User: Which surface of the target does this nanobody cover? The target is an ATP synthase F1 delta/epsilon subunit N-terminal domain-containing protein from an unclassified Candidatus Saccharibacteria.

Target sequence: MRVKIYAPFSIYFDGPADSVSATNDTGPFDILPRHKNFISLLKPGKVTVRRAGQKDFSMHVNQAVMHVKSDRVTVFLDV

Starting nanobody: QVQLQESGGGLVQAGDSLRLSCTTSGSTSNIVAMGWFRQAPGEEREFGASILIDDFTWYADSVKGRFTISRDNAKNTVYLQMNSLKAEDTAVYYCAARESYGGSRLRNTSYWGQGTQVTVSS

A model of the two together, with the target as the first chain:
Amino acid sequence: MRVKIYAPFSIYFDGPADSVSATNDTGPFDILPRHKNFISLLKPGKVTVRRAGQKDFSMHVNQAVMHVKSDRVTVFLDV
Amino acid sequence: QVQLQESGGGLVQAGDSLRLSCTTSGSTSNIVAMGWFRQAPGEEREFGASILIDDFTWYADSVKGRFTISRDNAKNTVYLQMNSLKAEDTAVYYCAARESYGGSRLRNTSYWGQGTQVTVSS
Repeated sequence: MRVKIYAPFSIYFDGPADSVSATNDTGPFDILPRHKNFISLLKPGKVTVRRAGQKDFSMHVNQAVMHVKSDRVTVFLDV
Repeated sequence: QVQLQESGGGLVQAGDSLRLSCTTSGSTSNIVAMGWFRQAPGEEREFGASILIDDFTWYADSVKGRFTISRDNAKNTVYLQMNSLKAEDTAVYYCAARESYGGSRLRNTSYWGQGTQVTVSS
């Protein structure tokens, strides 16, 4: 699974990952490899990217949109 | 090092169009975004538009629908097509490039052009 976290003029994460955790209107959720297509507005909170054998990457997001398609997760910040 | 050269600024009337160009040179393999920022007199520099390495584009609300960013990789050039210009668009326009290293370690460095003046008279 490949994860990208973008802002209008920044890239905060770009690389392979085993999972992504975030929060939307229905609560906390996880995206695992080969997840079905999914688009969601994220609530303010932590986005966590996990990679086997590496320290977790985490950042706070205020307003973002998550796109999940074709084993790729893209988080667009500042939407 | 990355060098940026803007061109295409000038004096135009409200309702006119203008196209800015920004040519990059130097070590560009780690450039992940190109963009345009602007600074009006007495104001802070603000984001205008950007194009990411995968051709995804971003626009500030104030220019959405009027400005279009595009890229010609063969010429190492990014364009800002500015249509329906307003007096409020008067500013110095800066080209910017964002350098980052992919994978598990990201370092973000920004490079800036010297700016090009755009003046829109009524």

Advisor: The site spans the target's Y6 to D14, two strands joined by a loop at P8 and F9, plus strand residues V65, H67, T74, F76 and L77 and loop residues D78 and V79. All structures and outcomes here are computed, with no experimental support.

Numbering is sequential along each chain, with no antibody scheme. Each trial makes replacements in the template, the best nanobody so far.

User: The first trial makes W58R in CDR2 and S110L in CDR3. The starting design has no reliable placement, so neither old residue has known contacts. Verdict?

Advisor: Detrimental, by prediction. The variant also finds no dependable placement, so contacts cannot explain the decline.

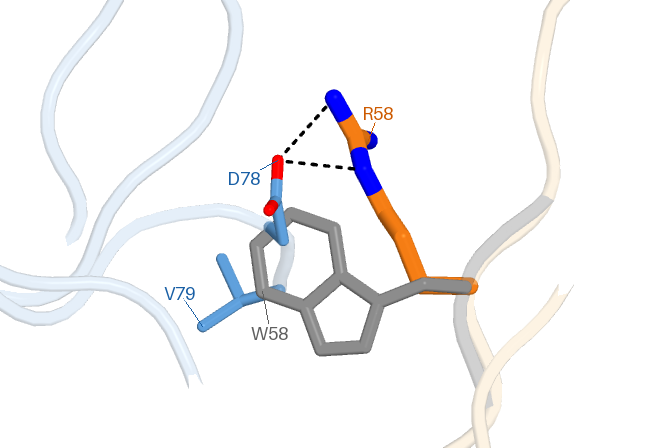
W58R near target D78 and V79, with the old side chain gray, the new one orange and target residues blue. Each close-up shows one of several predicted models, with close polar atoms joined by dashes; the text follows the consensus of the predictions, so the two can differ.

User: Briefly: G102L with N108Y, both at CDR3 positions without established contacts, and binding?

Advisor: The pair is predicted to improve it and becomes the template. Y108 rests against target S10 and Y12, while L102 grazes target I11. The larger side chains plausibly supply packing surface, though their contributions cannot be separated.

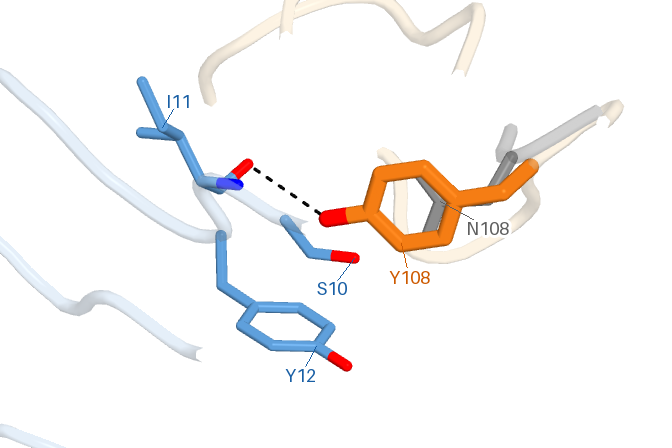
N108Y beside target S10, I11 and Y12.

User: L52 in CDR2 lies against target Y6 and I11. R98 in CDR3 packs against target F9 and hydrogen-bonds to S10. True or false: L52N with R98L would boost affinity.

Advisor: False; predicted affinity goes down, and the template stays. The placement becomes uncertain, perhaps because a hydrophobic contact and a hydrogen bond are given up together.

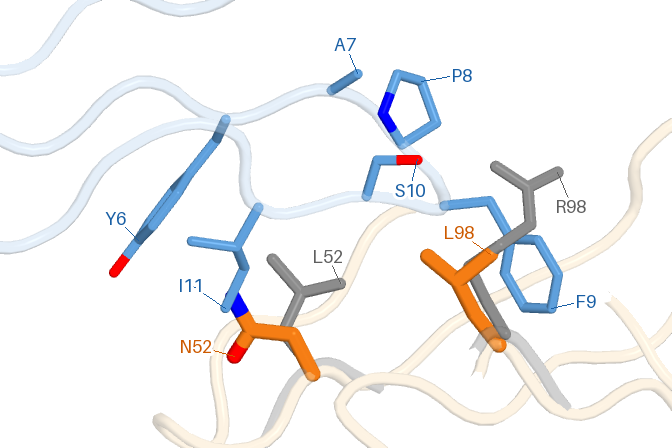
L52N and R98L near target Y6, F9, S10 and I11.

User: Next, L52N again alters the contact with target Y6 and I11, alongside S110R at a position with no consistent contact. Verdict?

Advisor: Strongly detrimental in the prediction, with no settled binding mode. Added polarity and charge may suit this largely nonpolar patch poorly, but neither replacement is isolated.

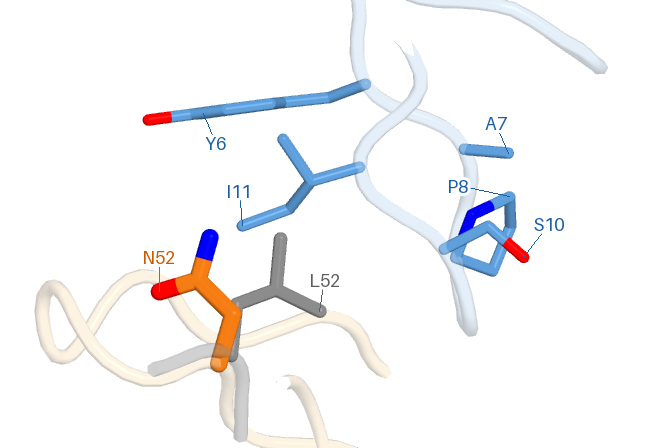
L52N near target Y6 and I11.

User: Briefly: L52N with Y108R, and binding? L52 meets target Y6 and I11, and Y108 meets target S10 and Y12.

Advisor: They are expected to impair it greatly. No reliable pose emerges, possibly because two packing side chains are exchanged for more water-loving ones.

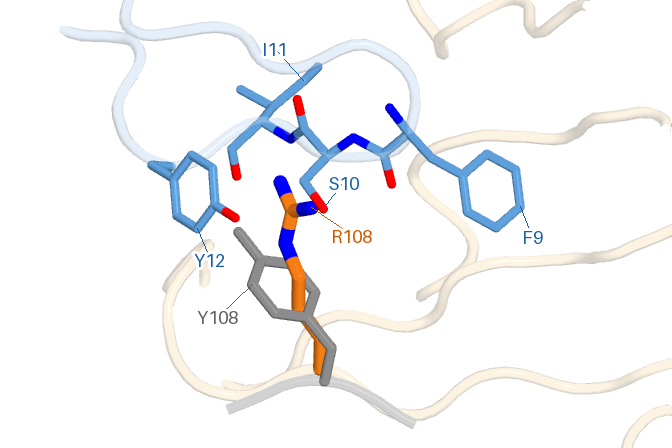
Y108R near target S10, I11 and Y12.

User: A33 in CDR1 touches target F9, L52 touches target Y6 and I11, and R98 contacts target F9 and S10. True or false: A33T, L52N and R98L would boost affinity.

Advisor: True, predicted affinity goes up sharply, and all three enter the template. T33 packs against target F9, N52 against Y6, and L98 across F9, S10 and I11.

The nanobody also shifts. Its V32 and L106 now reach target I11, and its W58 hydrogen-bonds to the backbone of target L77. Its S50 stops packing against F9, and its D54 loses a salt bridge to target K4 and a hydrogen bond to Y6.

L52N with R98L fared poorly without A33T, so threonine makes the difference in this combination. Its branched side chain may fill space beside the F9 ring and favor the new seating.

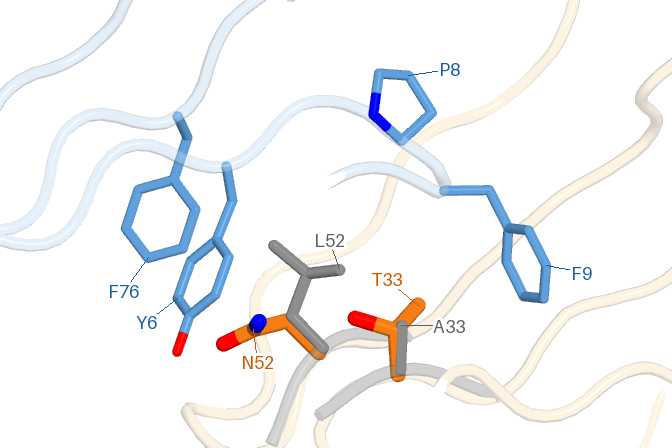
L52N and A33T near target Y6, P8, F9 and F76.

User: V32 in CDR1 sits against target I11, and F56 in CDR2 against target F76 and V79. Verdict on V32A with F56L?

Advisor: Highly detrimental, as modelled. The pose is no longer dependable. Both side chains shrink, which may loosen hydrophobic packing in separate parts of the site.

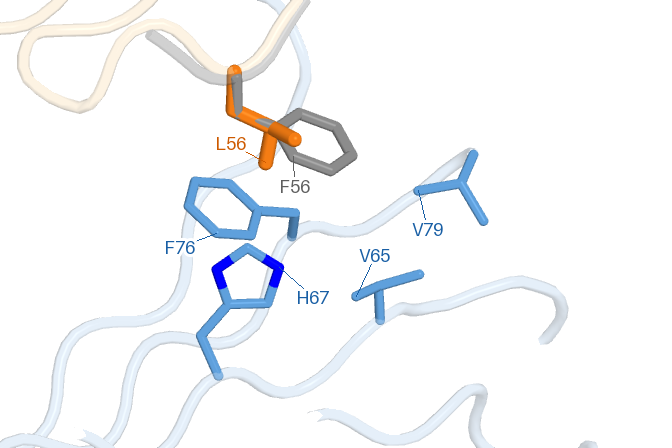
F56L near target V65, H67, F76 and V79.

User: In CDR3, A96 packs against target F9 and A97 only brushes it. Briefly: A96I with A97F, and binding?

Advisor: They impair it severely in the prediction, leaving the placement unresolved. The extra bulk probably crowds the space for F9 or disturbs the base of CDR3.

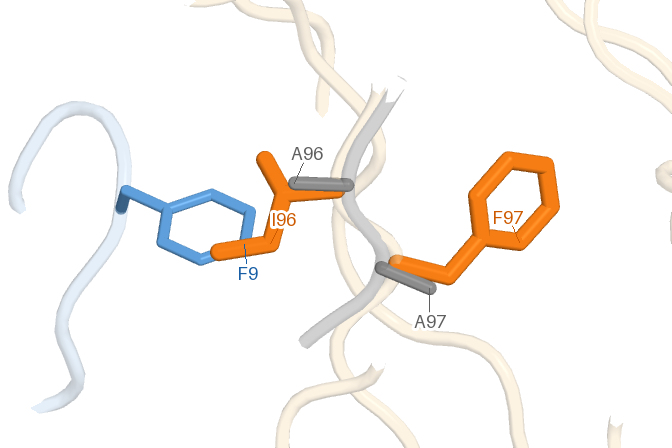
A96I and A97F near target F9.

User: S50 in CDR2 hydrogen-bonds to the backbone of target P8, and S100 in CDR3 skims target I11 and D14. True or false: S50L with S100V would boost affinity.

Advisor: False; computed affinity falls steeply, and no clear pose remains. Leucine cannot make serine's side-chain hydrogen bond, a likely cost, although S100V may contribute.

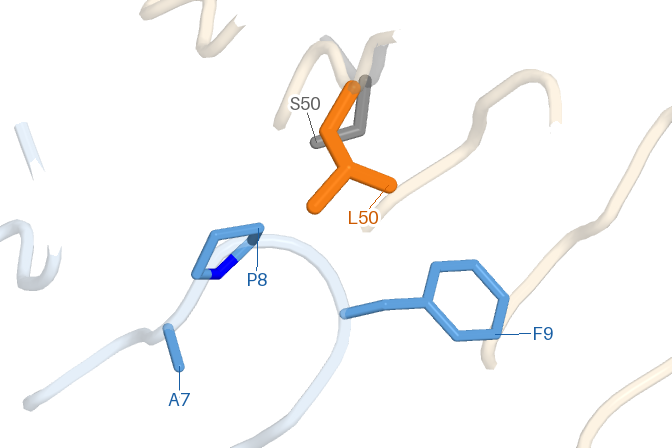
S50L near target A7, P8 and F9.

User: T33 and S110 both now touch target F9, while F56 touches target F76 and V79. Verdict on T33I, F56Y and S110I?

Advisor: Detrimental, according to the prediction. I33 and I110 still meet F9, and Y56 still meets F76 and V79. With the same partners retained, the contacts do not explain the drop.

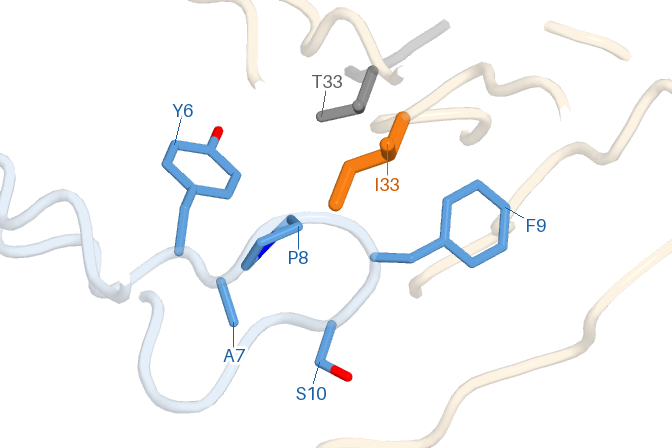
T33I beside target P8, F9 and S10.

User: G35 in CDR1 grazes target F9, L98 spans target F9, S10 and I11, and Y108 now leans on I11. Briefly: G35P, L98M and Y108I, and binding?

Advisor: They are predicted to impair it badly, and the placement is lost. Proline could distort the nanobody's backbone, while the other replacements reshape the packing around I11.

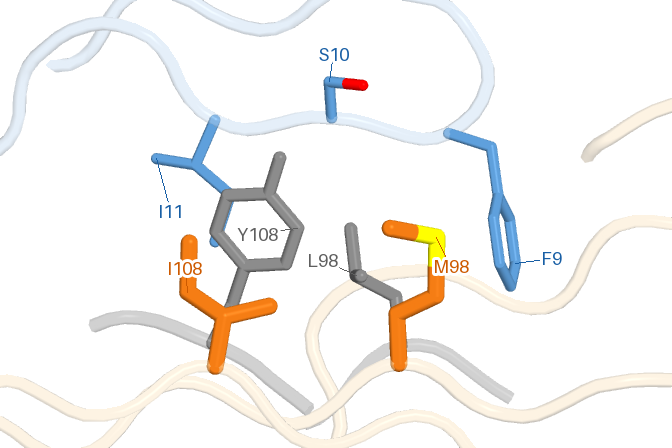
L98M and Y108I near target F9, S10 and I11.

User: F56 contacts target F76 and V79, and L102 lightly touches target R2 and D14. True or false: F56L with L102V would boost affinity.

Advisor: False; expected affinity drops a long way, with no trustworthy pose. Both trials containing F56L go this way, suggesting the aromatic ring matters, though neither tests it alone.

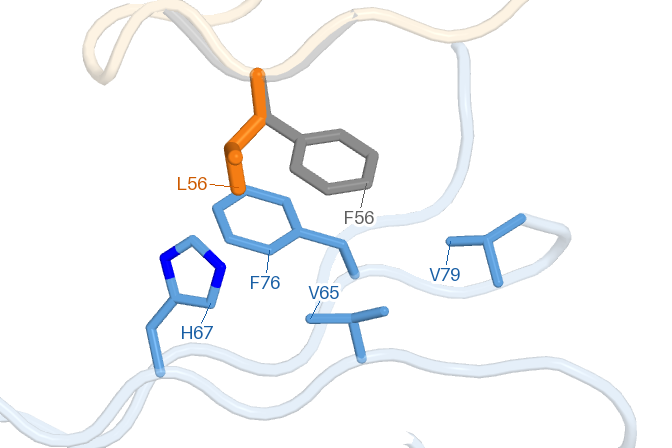
F56L near target V65, H67, F76 and V79.

User: D54 in CDR2 brushes target T74 and F76, L102 brushes target R2 and D14, and L106 in CDR3 lies against target I11 and Y12. Verdict on D54N, L102R and L106H?

Advisor: Very detrimental, by prediction. The nanobody has no assured placement. Polar histidine may suit I11 poorly, and R102 could be repelled by target R2, but the cause is uncertain.

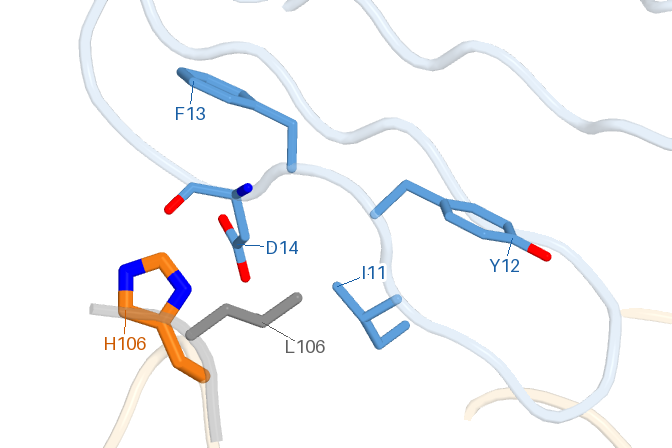
L106H near target I11, Y12, F13 and D14.

User: Briefly: L102G with L106V, and binding? L102 makes glancing contact with target R2 and D14, and L106 packs against target I11 and Y12.

Advisor: They improve it in the model and are carried into the template. G102, the starting residue restored, makes no lasting contact. V106 keeps target I11 and meets F13 in place of Y12. Valine may fit this hydrophobic spot better, or glycine may ease the loop's turn. Either way, leucine at 102 appears dispensable here.

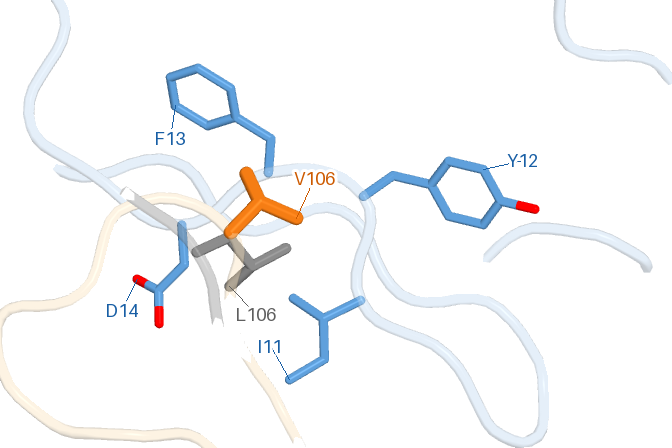
L106V beside target I11, Y12, F13 and D14.

User: F56 rests on target F76 and V79, while R105 in CDR3 has no regular contact. True or false: F56I with R105K would boost affinity.

Advisor: False; predicted affinity goes far down, and the pose becomes doubtful. R105K preserves charge at a position without steady contact, so losing the flat ring at 56 is the likelier cause.

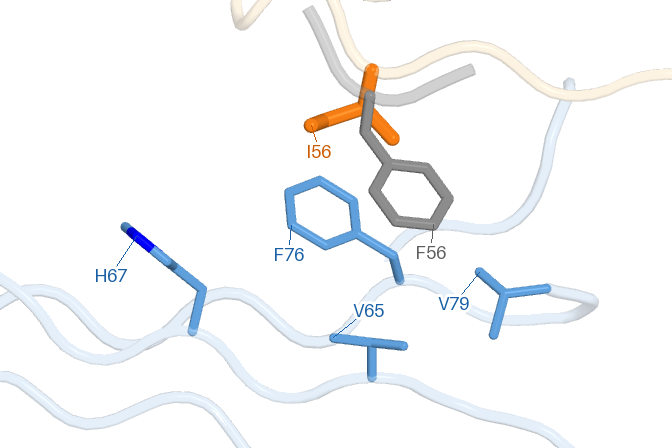
F56I near target V65, H67, F76 and V79.

User: D54 just reaches target T74 and F76, and F56 covers target F76 and V79. Verdict on D54Q with F56Y?

Advisor: Heavily detrimental, as computed, with no firm placement. Tyrosine kept these contacts in an earlier variant, so its hydroxyl alone may not explain this. The longer, uncharged Q54 or the changed template could also matter.

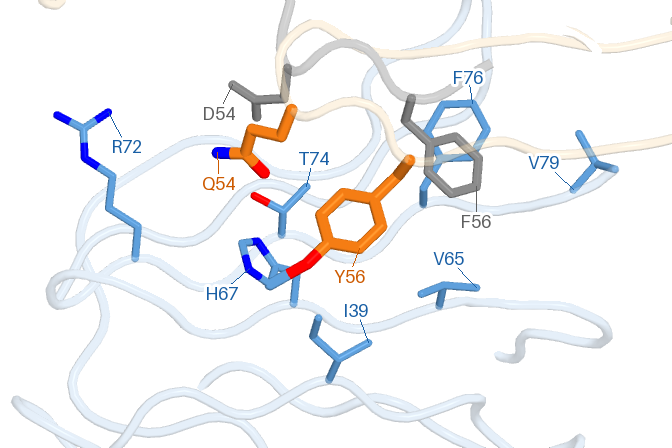
F56Y and D54Q near target H67, T74, F76 and V79.

User: I53 in CDR2 skims target Y6, and L98 lies across target F9, S10 and I11. Briefly: I53K with L98I, and binding?

Advisor: They are expected to impair it markedly. The binding mode is unresolved. Isoleucine branches closer to the backbone than leucine and may fit poorly, while lysine introduces charge near Y6.

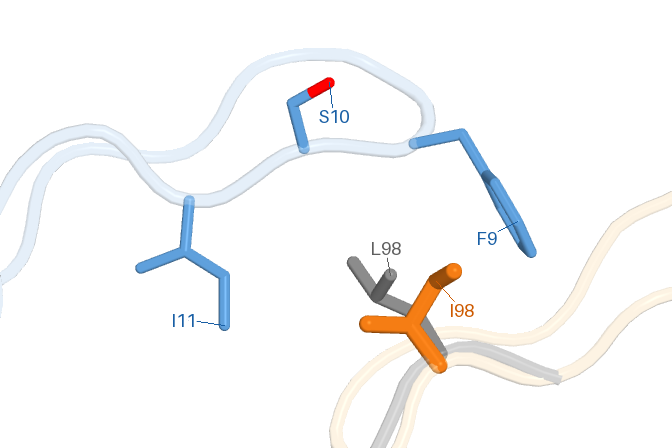
L98I near target F9, S10 and I11.

User: T33 and L98 both pack against target F9, with L98 extending to S10 and I11. True or false: T33R with L98H would boost affinity.

Advisor: False; modelled affinity falls sharply, and no convincing pose survives. A long, charged arginine and a polar histidine probably make poor surroundings for the nonpolar F9 ring.

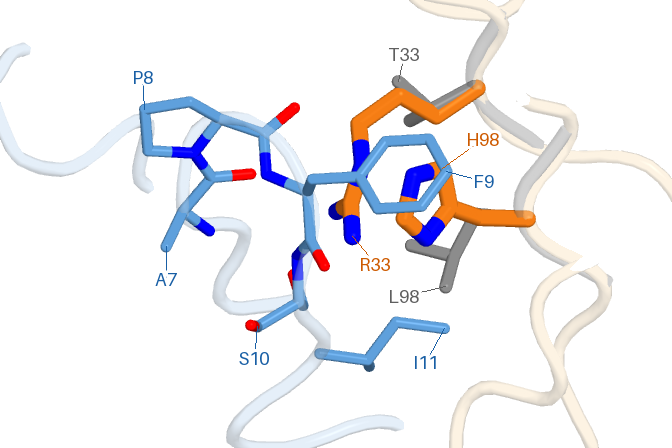
T33R and L98H near target P8, F9, S10 and I11.

User: L98 contacts target F9, S10 and I11, and Y108 contacts target S10 and I11. Verdict on L98M with Y108W?

Advisor: Strongly detrimental in the prediction, again without a dependable placement. Flexible methionine and bulky tryptophan share target partners here, so shape may matter as much as hydrophobicity.

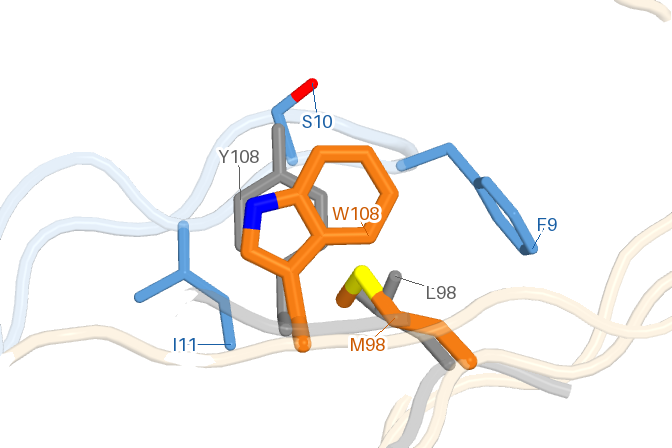
L98M and Y108W near target F9, S10 and I11.

User: Which design is best overall, and what does this target want from a binder?

Advisor: The best carries A33T, L52N, R98L, L106V and N108Y. It is predicted to bind far better than the start, with a confidently modelled interface.

Its sequence: QVQLQESGGGLVQAGDSLRLSCTTSGSTSNIVTMGWFRQAPGEEREFGASINIDDFTWYADSVKGRFTISRDNAKNTVYLQMNSLKAEDTAVYYCAALESYGGSRVRYTSYWGQGTQVTVSS

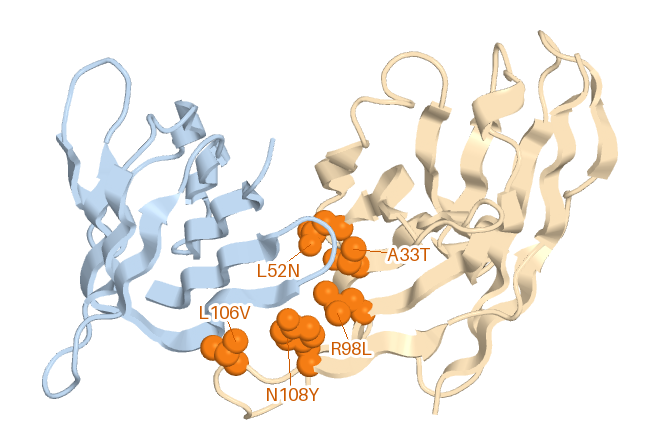
The final complex, with the target pale blue, the nanobody pale orange and side chains that differ from the start as orange spheres.

The predictions favor enclosing target F9 with the nanobody's compact T33, A96 and S110, together with L98 and framework F37. Around target I11, they favor aliphatic V32, L98 and V106, which also reaches F13, plus aromatic Y108, which also meets S10.

At target P8, they favor framework F47 for packing and small, polar S50 for a backbone hydrogen bond. Target F76 is met by the nanobody's N52, F56 and W58. N52 also touches target Y6 and is favored only in the company of T33 and L98. F56 extends to V79, while W58 covers Y6, A7 and P8 and hydrogen-bonds to the L77 backbone.

The predictions argue against added bulk or charge around target F9, and against losing the ring at nanobody position 56, the hydroxyl at 50, or leucine at 98 once it is seated. Because the replacements come in groups, these preferences for individual positions remain inferences.